Mutating a nanobody against a bacterial SgcJ/EcaC family oxidoreductase

Target, the oxidoreductase or one domain of it: MLDEKTAIENLYAENVAALIAGDVAALARFYTHDAIQFPPGAPPLVGWDAIRSSLEHELDGIALDATVEIVEVVIAGDWAYARGHYHTAVIPQAGGRRTVTTGSWLDILKRQADGSWKISRSAWSSYEPAEEAT

Starting nanobody, numbered sequentially along the chain: QVQLQESGGGLVQAGGSLRLSCAVSGIDFSNKYMYWYRQAPGKQRELVAIINKRGKTVYADSAKGRFTISRDNTKNTVYLQMDNLKPEDTAVYYCNAGDEDETYWGQGTQVTVSS

Computed backbone of the complex, before any changes:
Amino acid sequence: MLDEKTAIENLYAENVAALIAGDVAALARFYTHDAIQFPPGAPPLVGWDAIRSSLEHELDGIALDATVEIVEVVIAGDWAYARGHYHTAVIPQAGGRRTVTTGSWLDILKRQADGSWKISRSAWSSYEPAEEAT
Amino acid sequence: QVQLQESGGGLVQAGGSLRLSCAVSGIDFSNKYMYWYRQAPGKQRELVAIINKRGKTVYADSAKGRFTISRDNTKNTVYLQMDNLKPEDTAVYYCNAGDEDETYWGQGTQVTVSS
């Protein structure tokens, strides 16, 4: 039995795992080509090319660990929204303190012609960041 | 032409072990991230594990502590060692590779875990 909510939950699990593995190019599988990200405190990243370049820059010289908690998924025809919480730990490869960021996210997803889902719009806000001793 | 061929599936009793292999040809294997997925009948396909080009691994929660992904770049082969198998691990297991433009899938290998 195929459950569309489960398909969306699996998309986020795969997205996070690929990100942790450092496979930024594979994340294209989870975003529409015209996707837009709305990071806190910065201009929107418009289109997959901009999103990819930003991720490659952010991940340069660090190791990443992350979790995503999905709180709500609502499907309406060929559109869906999902929201939840995230926890991200960044570890500089050159040494230094581990930085932990948590926050909330809200995404709009679009059903593709092959029936799969991709993120079309993604916005998040961060709570207060924290550093941990290495 | 790109080919990914899984092998090593079969019937095993709960608590047992299996080692899956995926032989890859037609791509620059050493520069690819390799993935294992599984799909049980009537269920969505789900990620099991990833191994990056340099051997870093990432596991789904269901696989952590029981499964080990590895690769041999001299044989263009990725492996999945599955220990302490449970009936809920019963599925077709697929290996996967790709890049931004294209994704390649194997035919799958059946794993059946009896209680």

Structures and outcomes alike are computed predictions, not laboratory measurements.

1. The first mutant has arginine in place of Tyr35, a CDR1 residue that hydrogen-bonds to the target's Asp23. It is predicted to fall far short of the starting sequence, which remains the working design. No reliable binding arrangement emerges. Arginine could pair with aspartate, but may lack the ring's fit or be repelled by the target's nearby Arg29.

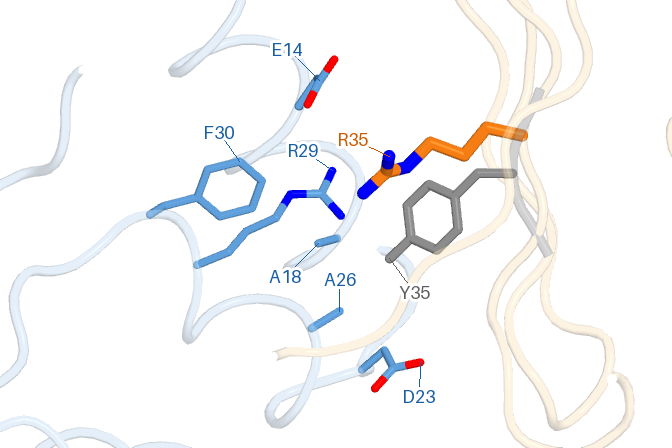
Arginine in place of Tyr35 near target Asp23 and Arg29, with the old side chain gray, the new one orange and target residues blue. These views use one predicted model apiece and draw its polar contacts as dashes; the discussion ignores those that don't recur across predictions.

2. Three mutations come together: methionine in place of Asn52, alanine in place of Lys56 and lysine in place of Glu100. In CDR2, Asn52 and Lys56 hydrogen-bond to the target backbone at Ala21 and Ile20, respectively; in CDR3, Glu100 bonds to target Trp48 and forms a salt bridge with Arg52. Predicted affinity turns out far lower. The complex cannot be modelled with confidence, and the loss cannot be assigned to any one mutation.

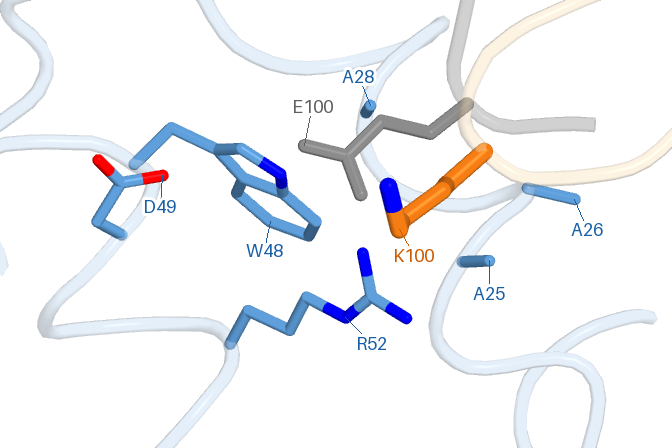
Lysine in place of Glu100, overlaid on the earlier pose near target Trp48 and Arg52.

3. With phenylalanine in place of Lys56, which bonds to the backbone of target Ile20, the modelled association seems to deteriorate. The ring rests against target Ile20 and Ala21, and the binder's Glu100 gains contact with target Ala28. This packing apparently does not make up for the lost polar group.

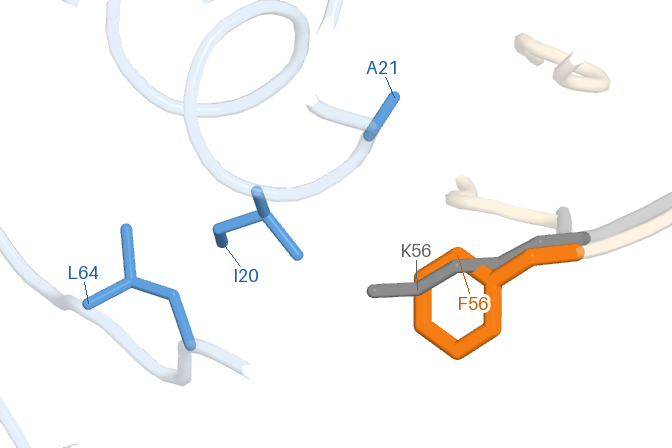
Phenylalanine in place of Lys56, beside target Ile20, Ala21 and Leu64.

4. Histidine goes in place of Tyr33, a CDR1 residue that lies against target Gly22 and Asp23 and hydrogen-bonds to the Gly22 backbone. This mutant is predicted to bind more tightly and becomes the working design. His33 touches only Asp23. The hydrogen bond appears dispensable, and a smaller side chain may sit more easily against this target loop.

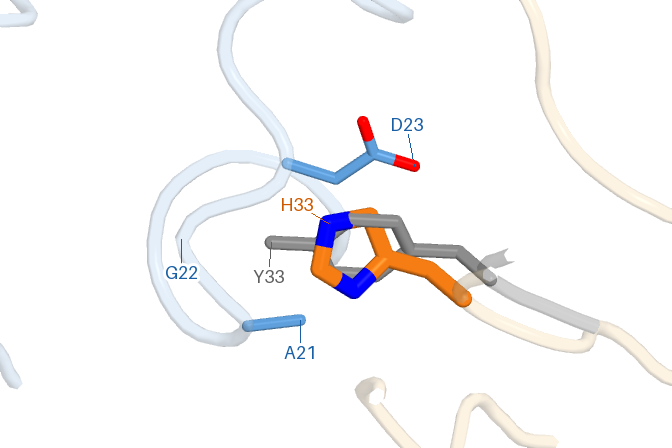
Histidine in place of Tyr33, beside target Gly22 and Asp23.

5. Next come serine in place of Ile50, aspartate in place of Val58 and serine in place of Asp99. The first two positions, in CDR2, cover target Ala17 and Ala21, with Val58 also reaching Ile20; Asp99 in CDR3 only grazes target Arg29. The mutant is predicted to underperform the working design badly. Its placement is uncertain. Polar groups probably suit that hydrophobic helix face poorly, although the mutations are not separated.

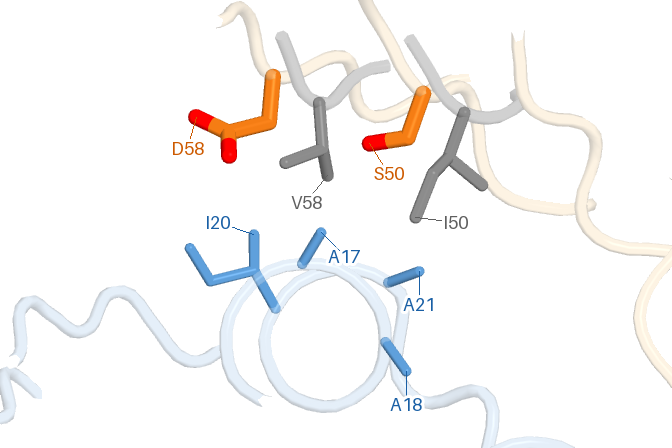
Aspartate in place of Val58 and serine in place of Ile50, near target Ala17, Ile20 and Ala21.

6. Isoleucine in place of Val58 adds one carbon against target Ala17, Ile20 and Ala21. Computed affinity turns out much lower. There is no dependable structure to explain why, but so large a penalty for a conservative mutation suggests little spare room.

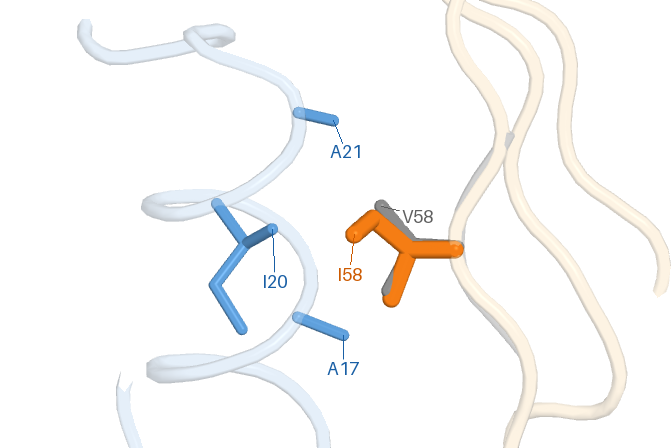
Isoleucine in place of Val58, overlaid on the earlier pose beside target Ala17, Ile20 and Ala21.

7. Gly98 in CDR3 makes only glancing contact with target Asp23 and Arg29. With arginine in its place, the predicted association deteriorates sharply. The binder finds no convincing position, perhaps because the new positive charge would lie close to that of Arg29.

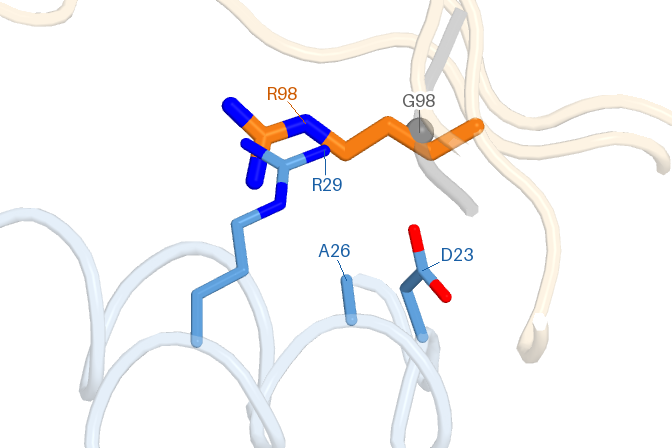
Arginine in place of Gly98, overlaid on the earlier pose near target Asp23 and Arg29.

8. This mutant has histidine in place of Tyr35, the hydrogen-bond partner of target Asp23. It is expected to bind far less tightly than the working design. His35 keeps that bond, but the backbone of framework Arg45 loses its bond to target Asn10. Since arginine also fares poorly here, tyrosine's size and shape probably matter beyond its hydrogen bond.

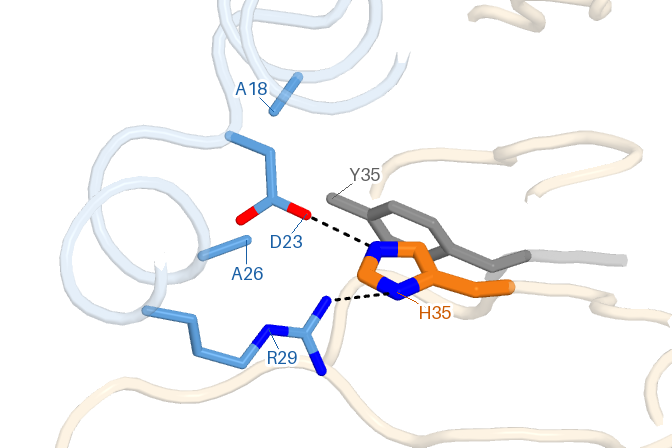
Histidine in place of Tyr35, near target Ala18, Asp23 and Arg29.

9. Alanine goes in place of His33, which rests against target Asp23. The mutant is predicted to outperform the working design and replaces it. Ala33 still touches Asp23, so the contacts alone do not explain the gain. The trend from tyrosine through histidine to alanine suggests that this position prefers less bulk.

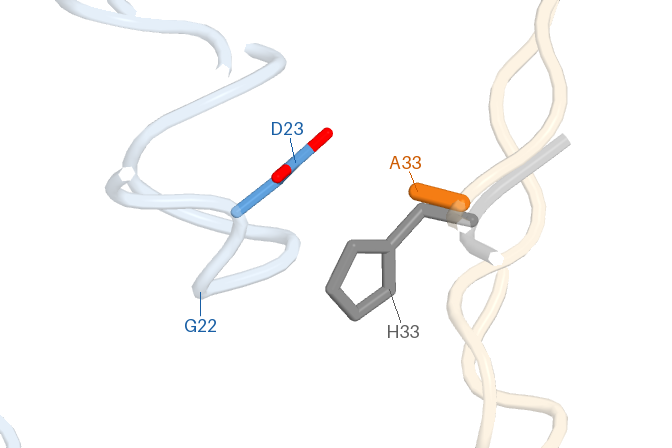
Alanine in place of His33, beside target Gly22 and Asp23.

10. The next mutant combines arginine in place of Tyr35, methionine in place of Ile50 and glutamine in place of Lys56. On the target, Tyr35 bonds to Asp23, Ile50 covers Ala17, Ala18 and Ala21, and Lys56 both touches Ile20 and bonds to its backbone. Predicted affinity turns out far lower, with no trustworthy model of the complex. Arginine at 35 was very damaging alone and may suffice to explain this, leaving the other two unjudged.

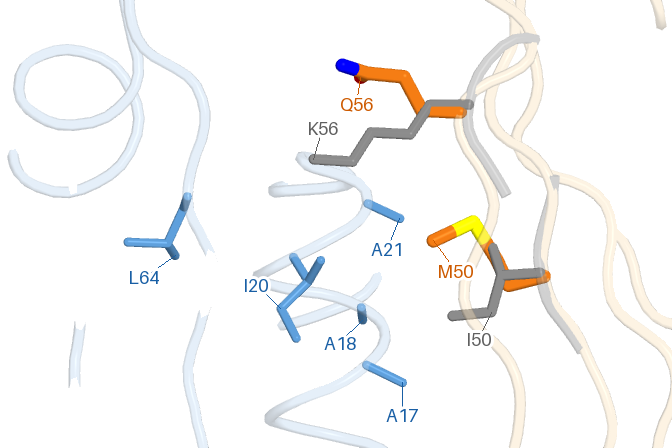
Methionine in place of Ile50 and glutamine in place of Lys56, overlaid on the earlier pose near target Ala17, Ile20 and Ala21.

11. Thr103 in CDR3 just brushes target Arg29. With aspartate in its place, the modelled association seems to hold, and the working design stays as it is. Asp103 forms a salt bridge with Arg29, and framework Tyr37 gains a hydrogen bond to the same residue. The cost of stripping water from the charged groups may offset these gains.

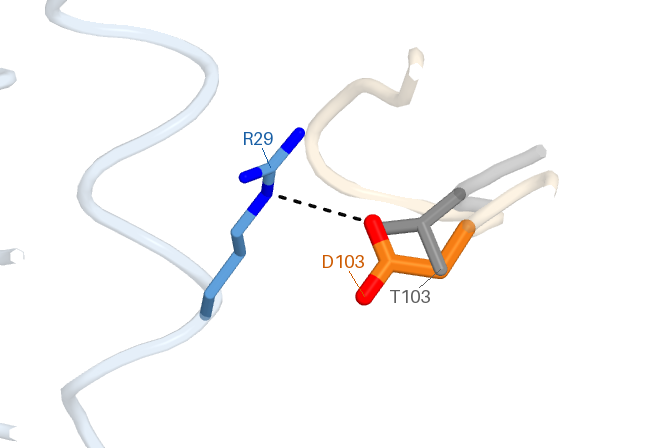
Aspartate in place of Thr103, beside target Arg29.

12. Glutamine goes in place of Ala97, another CDR3 residue at the fringe of target Arg29. The mutant is predicted to bind about as tightly as the working design and is not kept. Gln97 makes no lasting target contact, which may explain why it is tolerated. The binder's Asp99 now touches target Ala25, and Glu100 forms a backbone-to-backbone bond with it, without evident benefit.

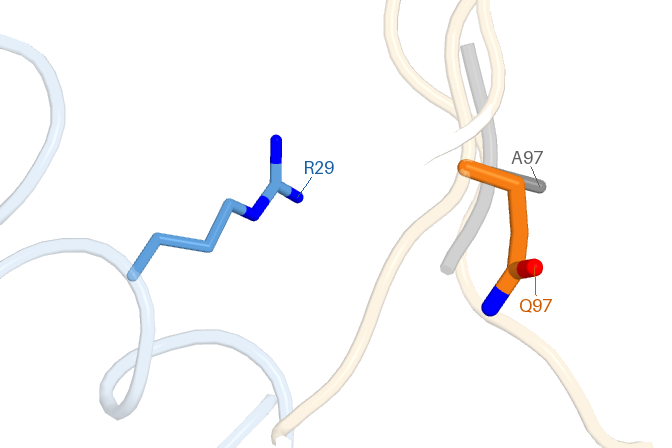
Glutamine in place of Ala97, near target Arg29.

13. This mutant carries valine in place of Ile50, tyrosine in place of Gly98 and aspartate in place of Thr103. Ile50 covers target Ala17, Ala18 and Ala21, while the other two scarcely reach target Arg29. It is predicted to outperform the working design, and all three mutations are carried forward. Tyr98 spreads over target Ala25, Ala26, Ala28 and Arg29, and Asp103 lies against Arg29 in a salt bridge. Val50 gives up target Ala18, which the binder's Tyr35 now touches; Lys56 lets go of target Ile20, and Val58 of Ala21. The new aromatic packing is a plausible source of the gain, but this mutant alone cannot establish that.

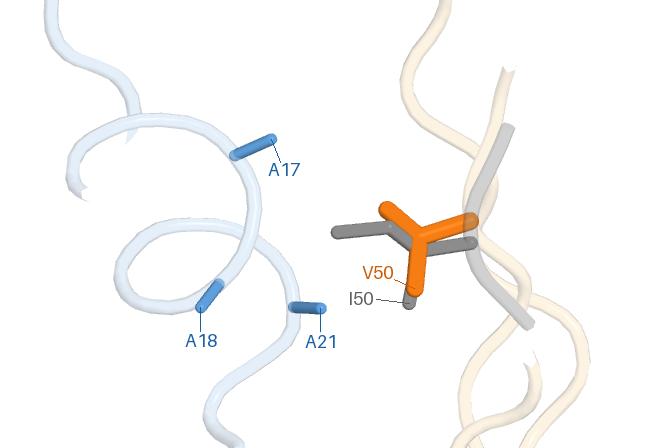
Valine in place of Ile50, beside target Ala17, Ala18 and Ala21.

14. Proline goes in place of Ala97, which lightly touches target Arg29. Computed affinity turns out lower. Pro97 has no stable target contact, although the binder's Glu100 gains a salt bridge with target Arg52. Because glutamine was tolerated here, the likely cause is proline's constraint on the backbone leading into Tyr98.

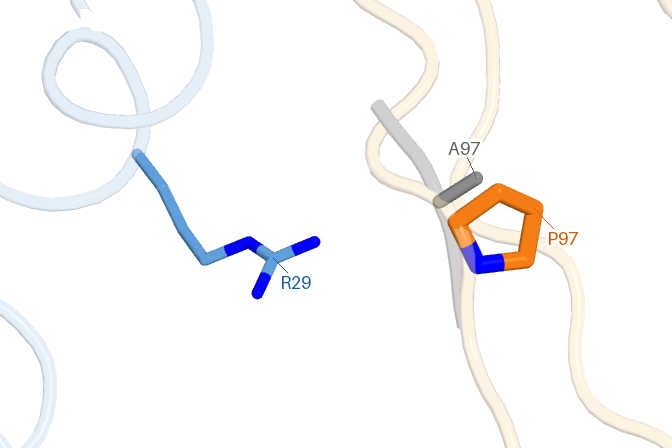
Proline in place of Ala97, near target Arg29.

15. With tyrosine in place of Asp103, the salt-bridge partner of target Arg29, the predicted association deteriorates greatly. Tyr103 lies against Arg29 and bonds to the backbone of target Ala26. However, the binder's Asn96 and Tyr98 lose their hold on Arg29, and Arg45 loses its bond to target Asn10. Threonine and aspartate performed alike here, so the ring's bulk is a likelier cause than the missing charge alone.

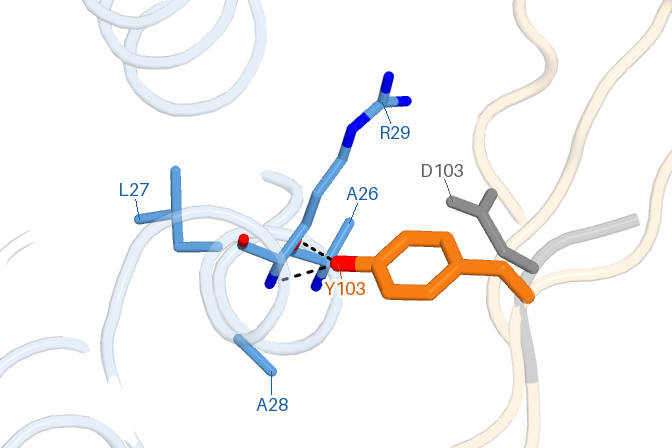
Tyrosine in place of Asp103, near target Ala26 and Arg29.

16. Glycine in place of Tyr98 removes the ring covering target Ala25, Ala26, Ala28 and Arg29. This mutant is predicted to bind less tightly than the working design. Gly98 hardly reaches Arg29, and the binder's Tyr35 loses target Ala18, though Lys56 regains contact with target Ile20. The reversal isolates Tyr98 as a contributor, probably through its broad packing on this helix.

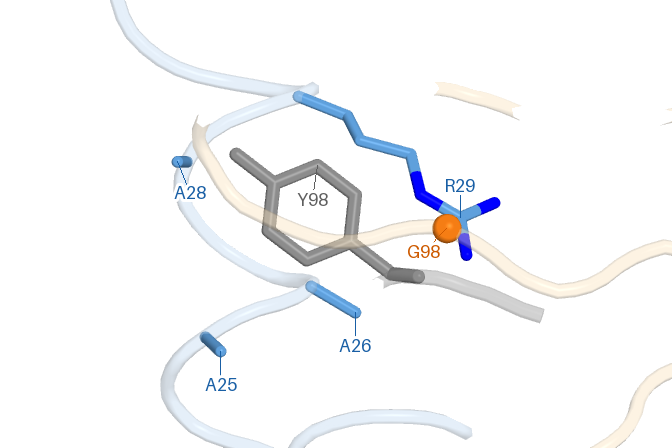
Glycine in place of Tyr98, beside target Ala25, Ala26, Ala28 and Arg29.

The best design overall is mutant 13, with Ala33, Val50, Tyr98 and Asp103. Its interface is modelled confidently, and it is predicted to bind far better than the starting nanobody.

Final sequence: QVQLQESGGGLVQAGGSLRLSCAVSGIDFSNKAMYWYRQAPGKQRELVAVINKRGKTVYADSAKGRFTISRDNTKNTVYLQMDNLKPEDTAVYYCNAYDEDEDYWGQGTQVTVSS

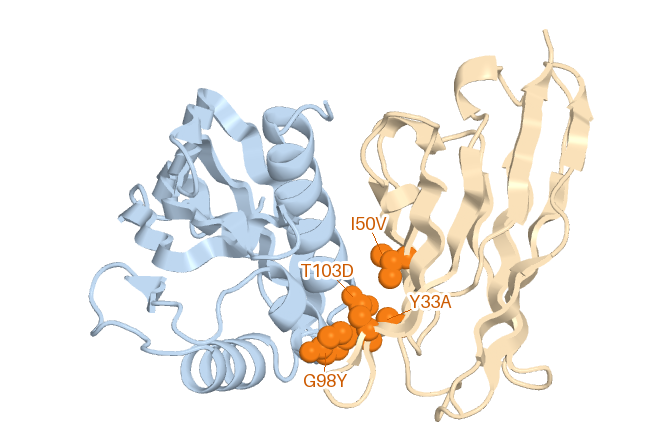
The final complex, with the target pale blue, the binder pale orange and side chains that differ from the start as orange spheres.

The predictions favor a binder that fits closely around the target's Asp23 and Arg29. Beside Asp23, they favor a small residue at binder position 33 and tyrosine at 35. Around Arg29, they favor tyrosine at 98, with Asn96 and Tyr37 supplying hydrogen bonds and a compact residue at 103, where aspartate adds a salt bridge but brings no clear gain alone.

The target's Ala17, Ile20 and Ala21 appear to suit compact hydrophobic residues: valine at binder position 58, and valine or isoleucine at 50. Nearby, the binder's Asn52 and Lys56 bond to the target backbone, in the final design at Ala21 and Leu64. The framework completes the interface, with Tyr37 and Leu47 on target Glu14, Arg45 on Asn10, and Gln44 on Leu2, Asp3, Thr6 and Ala7, though no mutant tests these positions.

The predictions disfavor arginine at binder positions 35 and 98, histidine at 35, phenylalanine at 56, extra bulk at 58, proline at 97 and tyrosine at 103.